Q: A lone tryptophan sits among the aromatic residues on the strands of our target, a CSD domain-containing protein. Its sequence is: MSQRVRGTVKWFNGDKGYGFITQENGPDLFVHYSEIRGSGFRTLNEGDKVEFEITEGKKGKQASGVVVIQ

The starting nanobody is: QLQLQESGPGLVKPSETLSLTCTVSGGSSSDVFYDDGWIRQPPGKGLEWIGDIIDGEYTKYNPSLENRVTISVDTSKNQFSLKLSSVTAADTAVYYCAREAYSLRTGQLEEVRGQGTLVTVSS

In silico complex, binder last:
């Protein structure tokens, strides 16, 4: 069973296709647009509340399976 | 003191592949996100974005060039590279490599560009 974590979108640049999520305990986490779940456009907005897994990317930890929850 | 230096041939023949390498020195190795990229400036014209490799993993290319561009990383040498195939005289430009480095702990952004290297496409 994977562990889901919550955070807040710090910023997301739709043109570059990535952004960062602020966590309560820990460093900012990179999120690539391909990890955003949901219908419609794969994008996030500053201040979105999200739920995700922390996974190991090529250069470090990143947010995976990102779902907007509020 | 993060530094970037372009290297590669200054003269490339039409229809061949332009190949450049950016060597990165200095800077932090952990808790830093990298957005590495290439831009160019044809003589007398503005800057044109070529493409990025994001955190060593995800590539994004200028749509007008994407069929001819490959950007890659060699982490063992602290290098990233550009290959632009099937060049013509229109590809003559000063080519710059660039890095945006984002601190995951402080949120600070550092942007560094190389000095640039002229590549001439000519017979």
């Amino acid at each position: 069973m994977s562990q889901r974590v919550r955070g807040t979108v710090k910023w997301f640049n739709g043109d570059k296709g990535y952004g960062f999520i602020t966590q309560e305990n820990g460093p900012d986490l990179f999120v690539h647009y391909s990890e955003i779940r949901g219908s419609g456009f794969r994008t996030l907005n500053e201040g979105d509340k999200v739920e995700f897994e922390i996974t190991e990317g090529k250069k470090g930890k990143q947010a995976s399976g990102v779902v907007v929850i509020q | 003191q993060l530094q970037l230096q372009e290297s590669g041939p200054g003269l490339v023949k039409p229809s061949e592949t332009l190949s450049l390498t950016c060597t990165v020195s200095g800077g932090s190795s952990s808790d830093v996100f990298y957005d590495d990229g290439w831009i160019r400036q044809p003589p007398g014209k503005g800057l044109e974005w070529i493409g990025d490799i994001i955190d060593g993993e995800y590539t994004k290319y200028n749509p007008s060039l994407e069929n001819r561009v490959t950007i890659s990383v060699d982490t063992s040498k602290n290098q990233f590279s550009l290959k632009l195939s099937s060049v013509t005289a229109a590809d003559t430009a000063v080519y710059y490599c660039a890095r945006e480095a984002y601190s995951l702990r402080t949120g600070q952004l550092e942007e560094v560009r190389g000095q640039g290297t002229l590549v001439t496409v000519s017979s």

Numbering sequentially along each chain, how do the two meet?

A: Every structure and outcome here is a model's prediction, and nothing is measured. The nanobody's three binding loops cover the target's aromatic patch of Trp11, Tyr18, Phe20 and Phe30, using Phe33 in CDR1, Ile54 and Tyr58 in CDR2, and Tyr102 and Leu104 in CDR3. Around that patch lie the target's charged Lys16, Asp28 and Lys59.

Q: What do the nanobody mutations L104T and R105I do in CDR3?

A: Predicted affinity increases, and this candidate becomes the working design. Thr104 keeps leucine's backbone hydrogen bond with target Asp28, though it loses contact with target Phe20 in this prediction. Ile105 rests against target Pro27, which arginine only grazes. A nonpolar side chain suits a proline ring, but either mutation could be responsible.

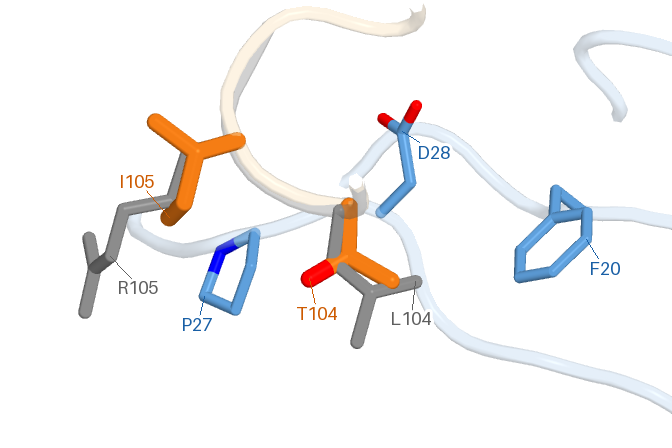
L104T and R105I are shown near target Phe20, Pro27 and Asp28, with old side chains gray, new ones orange and target residues blue. These views use one predicted model apiece and draw its polar contacts as dashes; only those that persist from model to model count as bonds in the text.

Q: What about adding D35W, E57R and I105K, one in each loop?

A: That candidate comes out behind in the prediction and is dropped. Trp35 still hydrogen bonds to target Tyr18 and reaches Phe20, but gives up aspartate's salt bridge to target Lys16. Arg57 leaves target Lys58, and Lys105 leaves target Pro27. Making the binder more positive beside a lysine-rich surface may contribute.

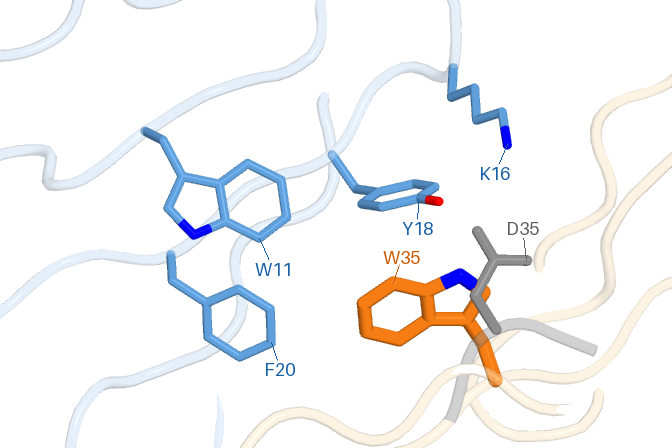
D35W is shown with target Trp11, Lys16, Tyr18 and Phe20.

Q: And T104N alone?

A: It is predicted to be damaging, so Thr104 stays. Asparagine only brushes target Pro27 and Asp28, losing the backbone hydrogen bond and the packing against Asp28. The side chain apparently influences whether this stretch of CDR3 backbone can pair with the target.

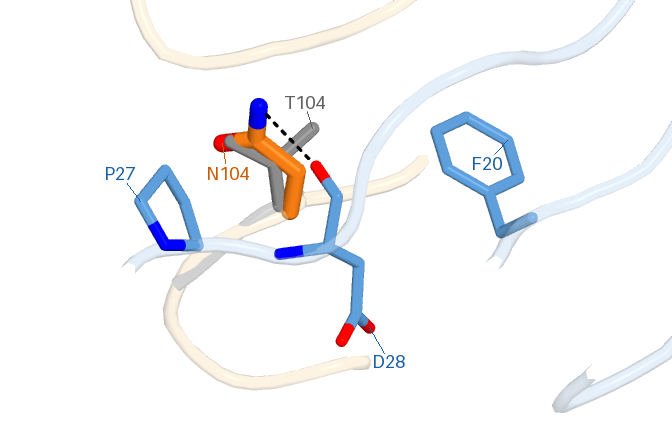
T104N appears beside target Phe20, Pro27 and Asp28.

Q: How do K60L in CDR2 and E111D in CDR3 fare?

A: They are predicted to be tolerated, with no gain, and are not kept. Leu60 lies against target Lys16 as lysine does, but cannot hydrogen bond to the backbone of target Asp15. Salt bridges shift, with binder Asp52 replacing Glu100 at target Lys16 and binder Asp55 pairing with target Lys59, so gains may offset losses. Position 111 has no lasting contact either way.

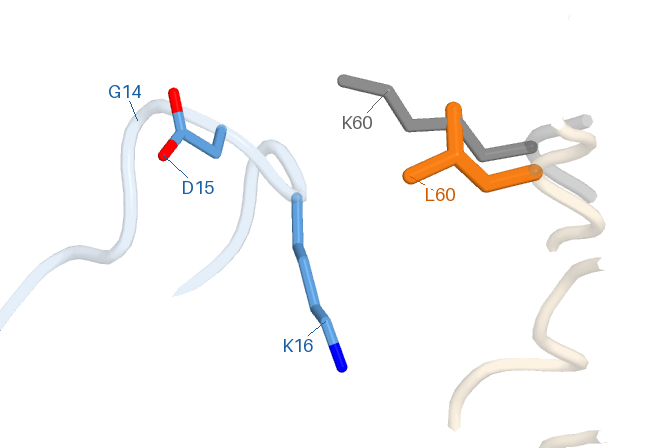
K60L is drawn with target Gly14, Asp15 and Lys16.

Q: What happens with V32Y in CDR1 and I105M in CDR3?

A: Predicted affinity is about the same, and the working design stands. Neither valine nor tyrosine at 32 settles against the target, so the added ring seems to go unused. Methionine simply takes over isoleucine's nonpolar contact with target Pro27.

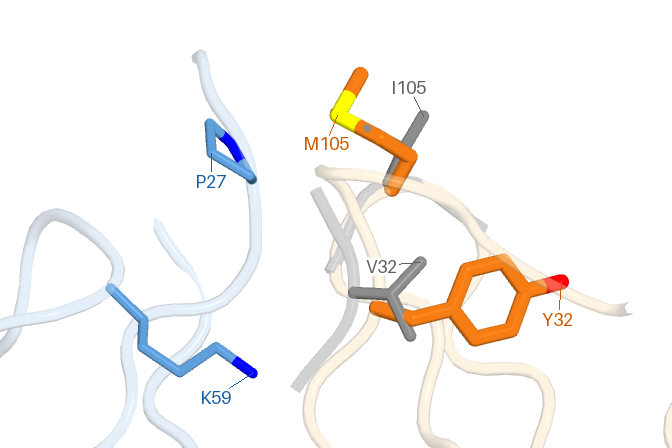
I105M and V32Y are shown with target Pro27 and Lys59.

Q: And D55A, in CDR2?

A: This mutation is predicted to be advantageous and joins the working design. Asp55 leans on target Lys59 without a salt bridge, whereas Ala55 meets the ring of target Phe30. Binder Phe33 also trades target Tyr18 for Lys59. A methyl group plausibly suits the edge of the aromatic patch better than a carboxylate, which is costly to shield from water.

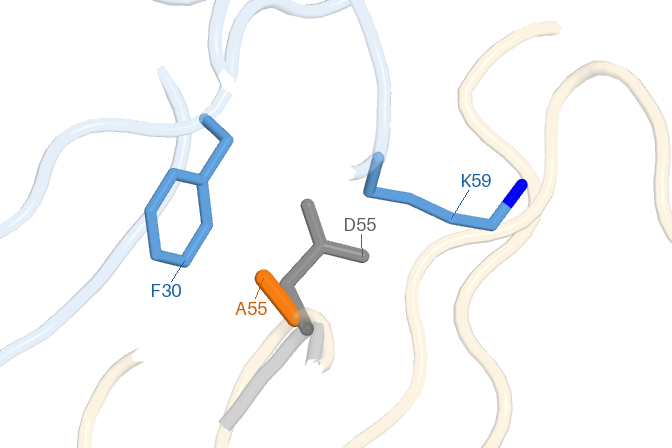
D55A appears with target Phe30 and Lys59.

Q: What of E100Q, T104L and E111D, all in CDR3?

A: The candidate is less likely to bind, by the model, and is set aside. Gln100 exchanges a salt bridge with target Lys16 for a hydrogen bond to target Tyr18. Leu104 matches threonine's present contacts with target Phe20 and Asp28, and Asp111 stays unengaged. Binder Val32 and Tyr34 also lose their hold on target Lys59. Either the lost charge or the loosened CDR1 could matter.

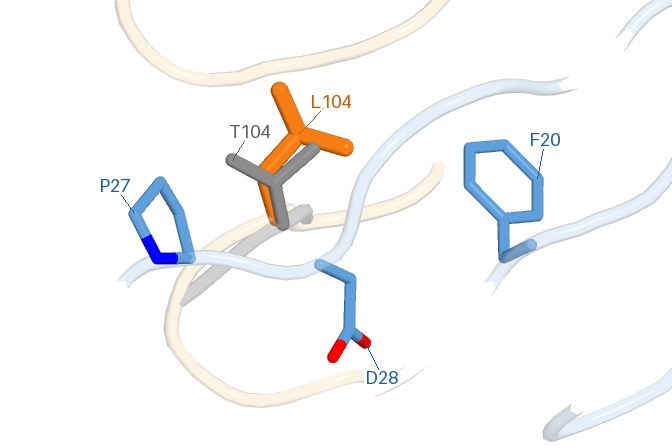
T104L is drawn beside target Phe20, Pro27 and Asp28.

Q: Suppose Y34D in CDR1 is paired with E110I in CDR3?

A: The prediction comes out level, so neither is carried forward. Asp34 replaces tyrosine's packing against target Lys59 with a salt bridge. That lysine, however, loses its hydrogen bond to the backbone of binder Val32 and sits near the like charge of binder Arg99, which may cancel the benefit. Position 110 stays out of the interface.

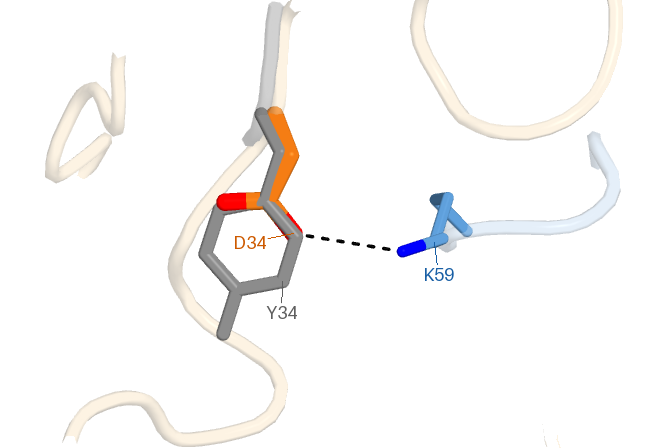
Y34D is shown with target Lys59.

Q: How about D35E, A55V and T104S, spread across the loops?

A: Predicted affinity decreases sharply, and the working design is unchanged. Glu35 retains aspartate's links to target Lys16 and Tyr18, Val55 touches target Phe30 and Lys59, and Ser104 keeps the backbone bond to target Asp28. Elsewhere, binder Glu57 loses its hydrogen bond to the backbone of target Lys58, and binder Tyr102 no longer presses against Asp28. These modest changes do not explain so large a fall.

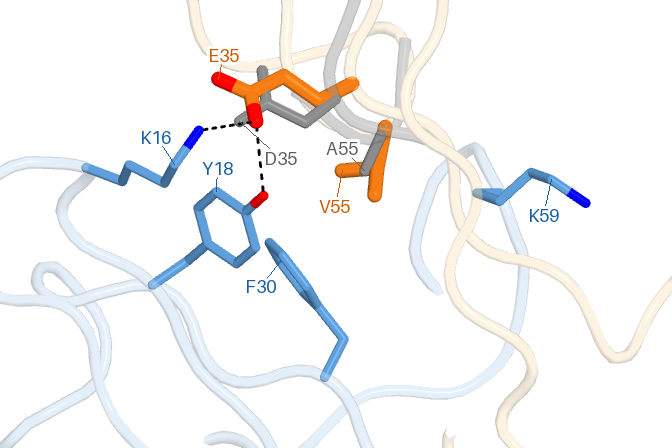
D35E and A55V appear with target Lys16, Tyr18, Phe30 and Lys59.

Q: What do V32T and F33Y in CDR1 do together with K60L?

A: This candidate comes out ahead in the prediction and becomes the working design. Tyr33 preserves phenylalanine's packing against target Phe20, Phe30 and Lys59, and adds a hydrogen bond to the backbone of target Lys61. Thr32 keeps a backbone bond to target Lys59, and binder Ser30 gains one. Leu60 rests on target Lys16, which loses its salt bridge to binder Glu100. The new tyrosine hydroxyl is an appealing explanation, but it is not tested alone.

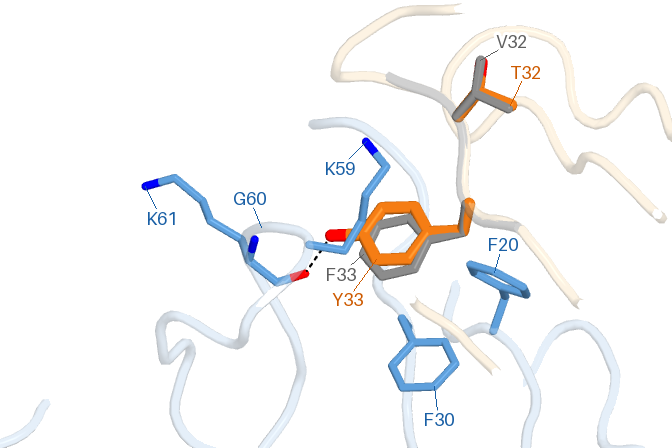
F33Y and V32T are drawn with target Phe20, Phe30, Lys59, Gly60 and Lys61.

Q: And Y33Q in CDR1 with Y58L in CDR2?

A: The pair is predicted to be severely damaging and is discarded. The model cannot place this nanobody reliably, so its contacts are unknown. In the working design, both tyrosines touch target Phe30, and Tyr58 also lies against target His32 and hydrogen bonds to Gln62 nearby. Removing both rings probably strips away too much of the packing surface.

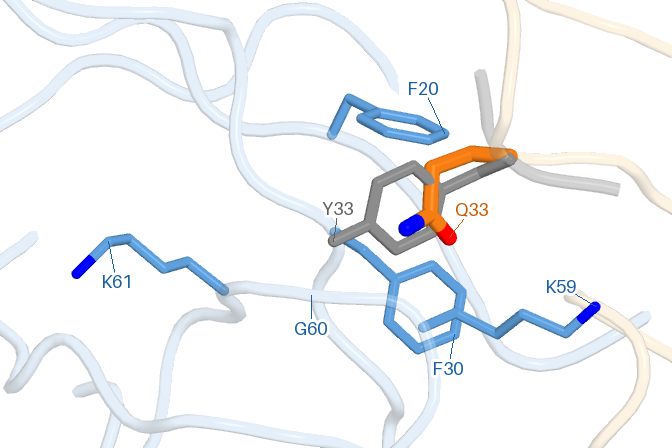
Y33Q is shown with target Phe20, Phe30, Lys59, Gly60 and Lys61.

Q: What does A101S do in CDR3?

A: It leaves predicted affinity essentially unchanged, and Ala101 stays. Neither residue makes a sustained contact with the target, so the added hydroxyl appears to have no partner there.

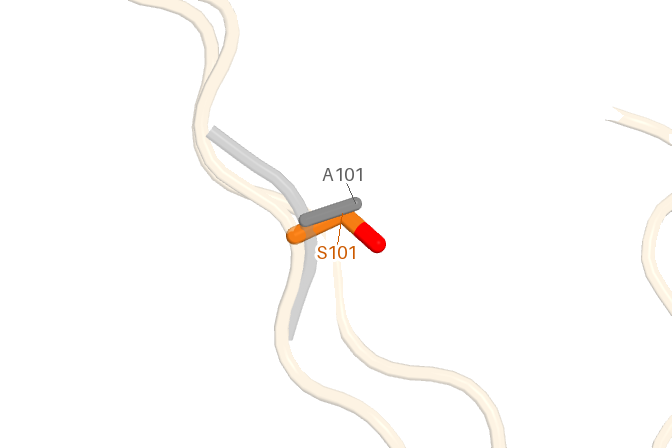
A101S is shown with no target residue close enough to draw.

Q: How does CDR1 respond to S29T and Y33F?

A: By the model, that candidate is far less likely to bind, and it is not kept. No dependable binding arrangement emerges. Phenylalanine lacks the hydroxyl that can reach target Lys61, and threonine might disturb the backbone bond from binder Ser29 to target Lys59. Earlier designs dock with Phe33, however, so the missing hydroxyl does not readily account for the size of the loss.

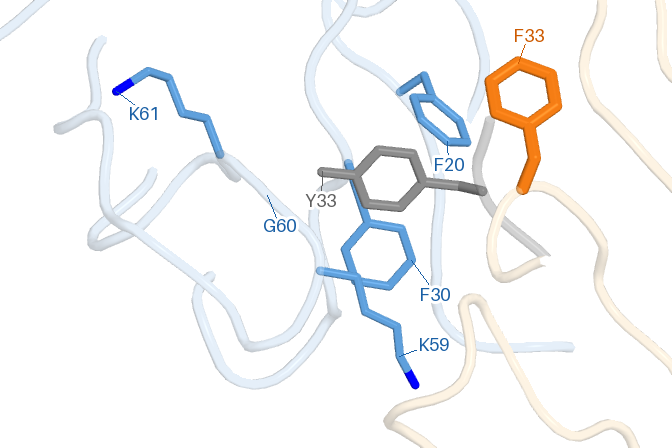
Y33F appears with target Phe20, Phe30, Lys59, Gly60 and Lys61.

Q: What if I105R restores the starting residue in CDR3?

A: The reversal is predicted to be tolerated, though without benefit, so Ile105 remains. Arginine gives up the contact with target Pro27, and binder Tyr34 slips off target Lys59. The Pro27 contact therefore seems dispensable. This hints that L104T matters more in the first candidate, although the surrounding sequence now differs.

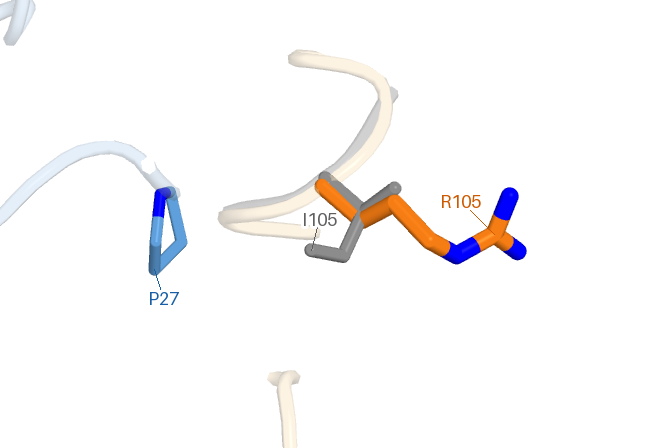
I105R is drawn with target Pro27.

Q: And the combination of Y33I, L60K and E111D?

A: Predicted affinity decreases, and the working design holds. Ile33 still touches target Phe20, Phe30 and Lys59 but makes no hydrogen bond to Lys61. The backbones of binder Ser29, Ser30 and Thr32 all release target Lys59. Lys60 regains its bond to target Asp15, binder Glu100 regains its salt bridge, and Asp111 remains idle. Those recoveries seem not to make up for the looser CDR1.

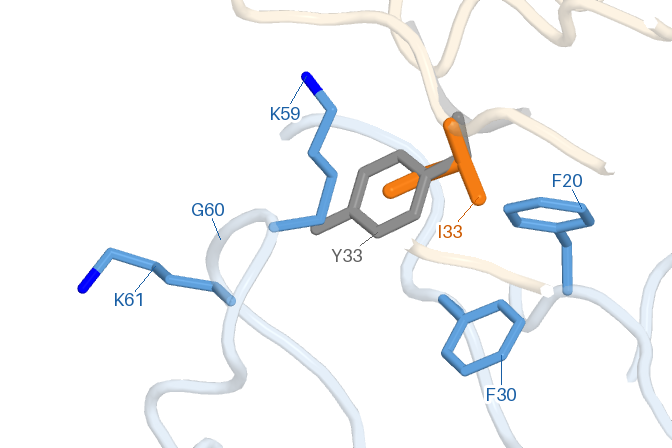
Y33I is shown beside target Phe20, Phe30, Lys59, Gly60 and Lys61.

Q: What about Y102F alone, in CDR3?

A: It comes out behind in the prediction, so Tyr102 is retained. Phenylalanine still sits against target Trp11 and Phe20 and picks up Tyr18, but the hydrogen bonds to target Lys10 and Asp28 disappear, along with the packing against Asp28. Since only a hydroxyl is removed, those polar links probably add something the ring cannot supply.

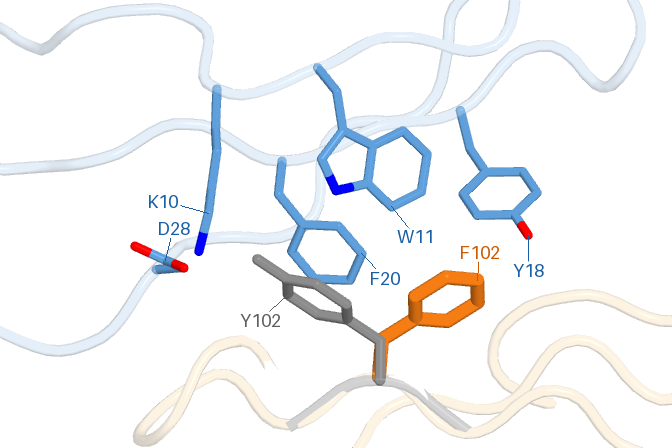
Y102F appears with target Lys10, Trp11, Tyr18, Phe20 and Asp28.

Q: How does D52Y in CDR2 fare with Y102T and T104Y in CDR3?

A: The set is predicted to be highly damaging and is not adopted. The model finds no trustworthy placement, leaving only the old contacts to reason from. Tyr52 cannot form aspartate's salt bridge to target Lys16, Thr102 has no ring to cover target Trp11 and Phe20, and a bulky Tyr104 may upset the backbone pairing with target Asp28. Their shares cannot be separated.

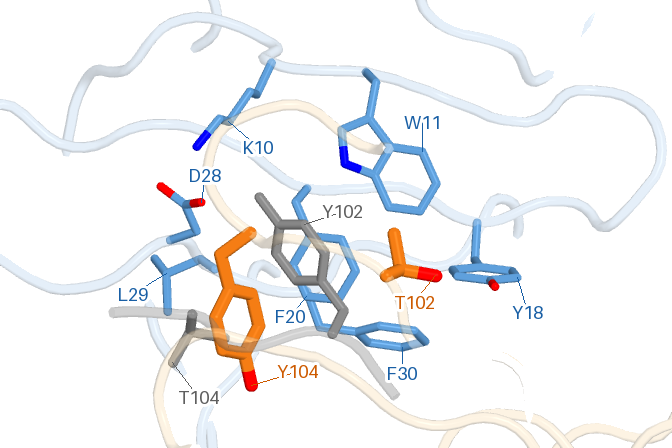
Y102T and T104Y are laid onto the earlier design's pose, with target Lys10, Trp11, Tyr18, Phe20, Asp28, Leu29 and Phe30.

Q: Which design is best overall?

A: The working design carrying V32T, F33Y, D55A, K60L, L104T and R105I comes out far ahead of the start in the prediction, with a confidently modelled interface. Its sequence is: QLQLQESGPGLVKPSETLSLTCTVSGGSSSDTYYDDGWIRQPPGKGLEWIGDIIAGEYTLYNPSLENRVTISVDTSKNQFSLKLSSVTAADTAVYYCAREAYSTITGQLEEVRGQGTLVTVSS

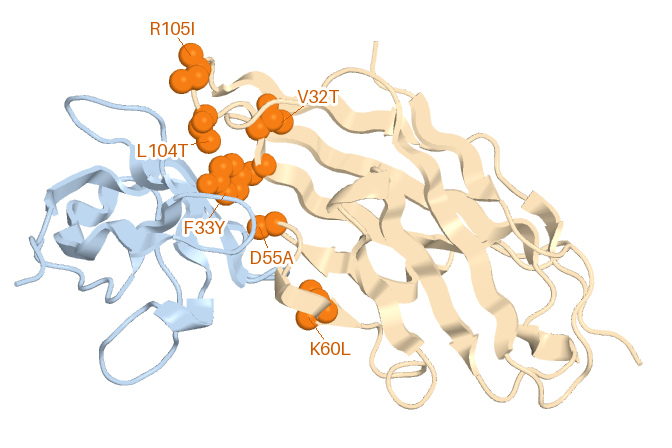
The whole final complex is shown with the target pale blue, the binder pale orange and the side chains that differ from the start as orange spheres.

Q: So what does this target want from a binder?

A: The predictions favor tyrosines that cover its aromatic patch while hydrogen bonding at the rim. Binder Tyr102 lies on target Trp11 and Phe20 and bonds to Lys10 and Asp28, and it gives the clearest case for the hydroxyl. Binder Tyr33 and Tyr58 follow the same pattern around target Phe30, though their support comes from combined mutations.

They also favor a small nonpolar alanine at binder position 55, and threonine at 104 with its backbone paired to target Asp28. In the best model, acidic binder residues at 35 and 52 meet target Lys16, while the CDR1 backbone holds target Lys59. Binder positions 101 and 105 accept the substitutions tested singly, and 32, 34, 60, 110 and 111 appear to have some latitude.

The predictions argue against removing the rings or hydroxyls of the central tyrosines, placing aspartate at 55, or putting asparagine at 104. Even conservative mutations at 35, 55 and 104 greatly lower predicted affinity when combined, so preserved contacts alone are no assurance that a change is tolerated.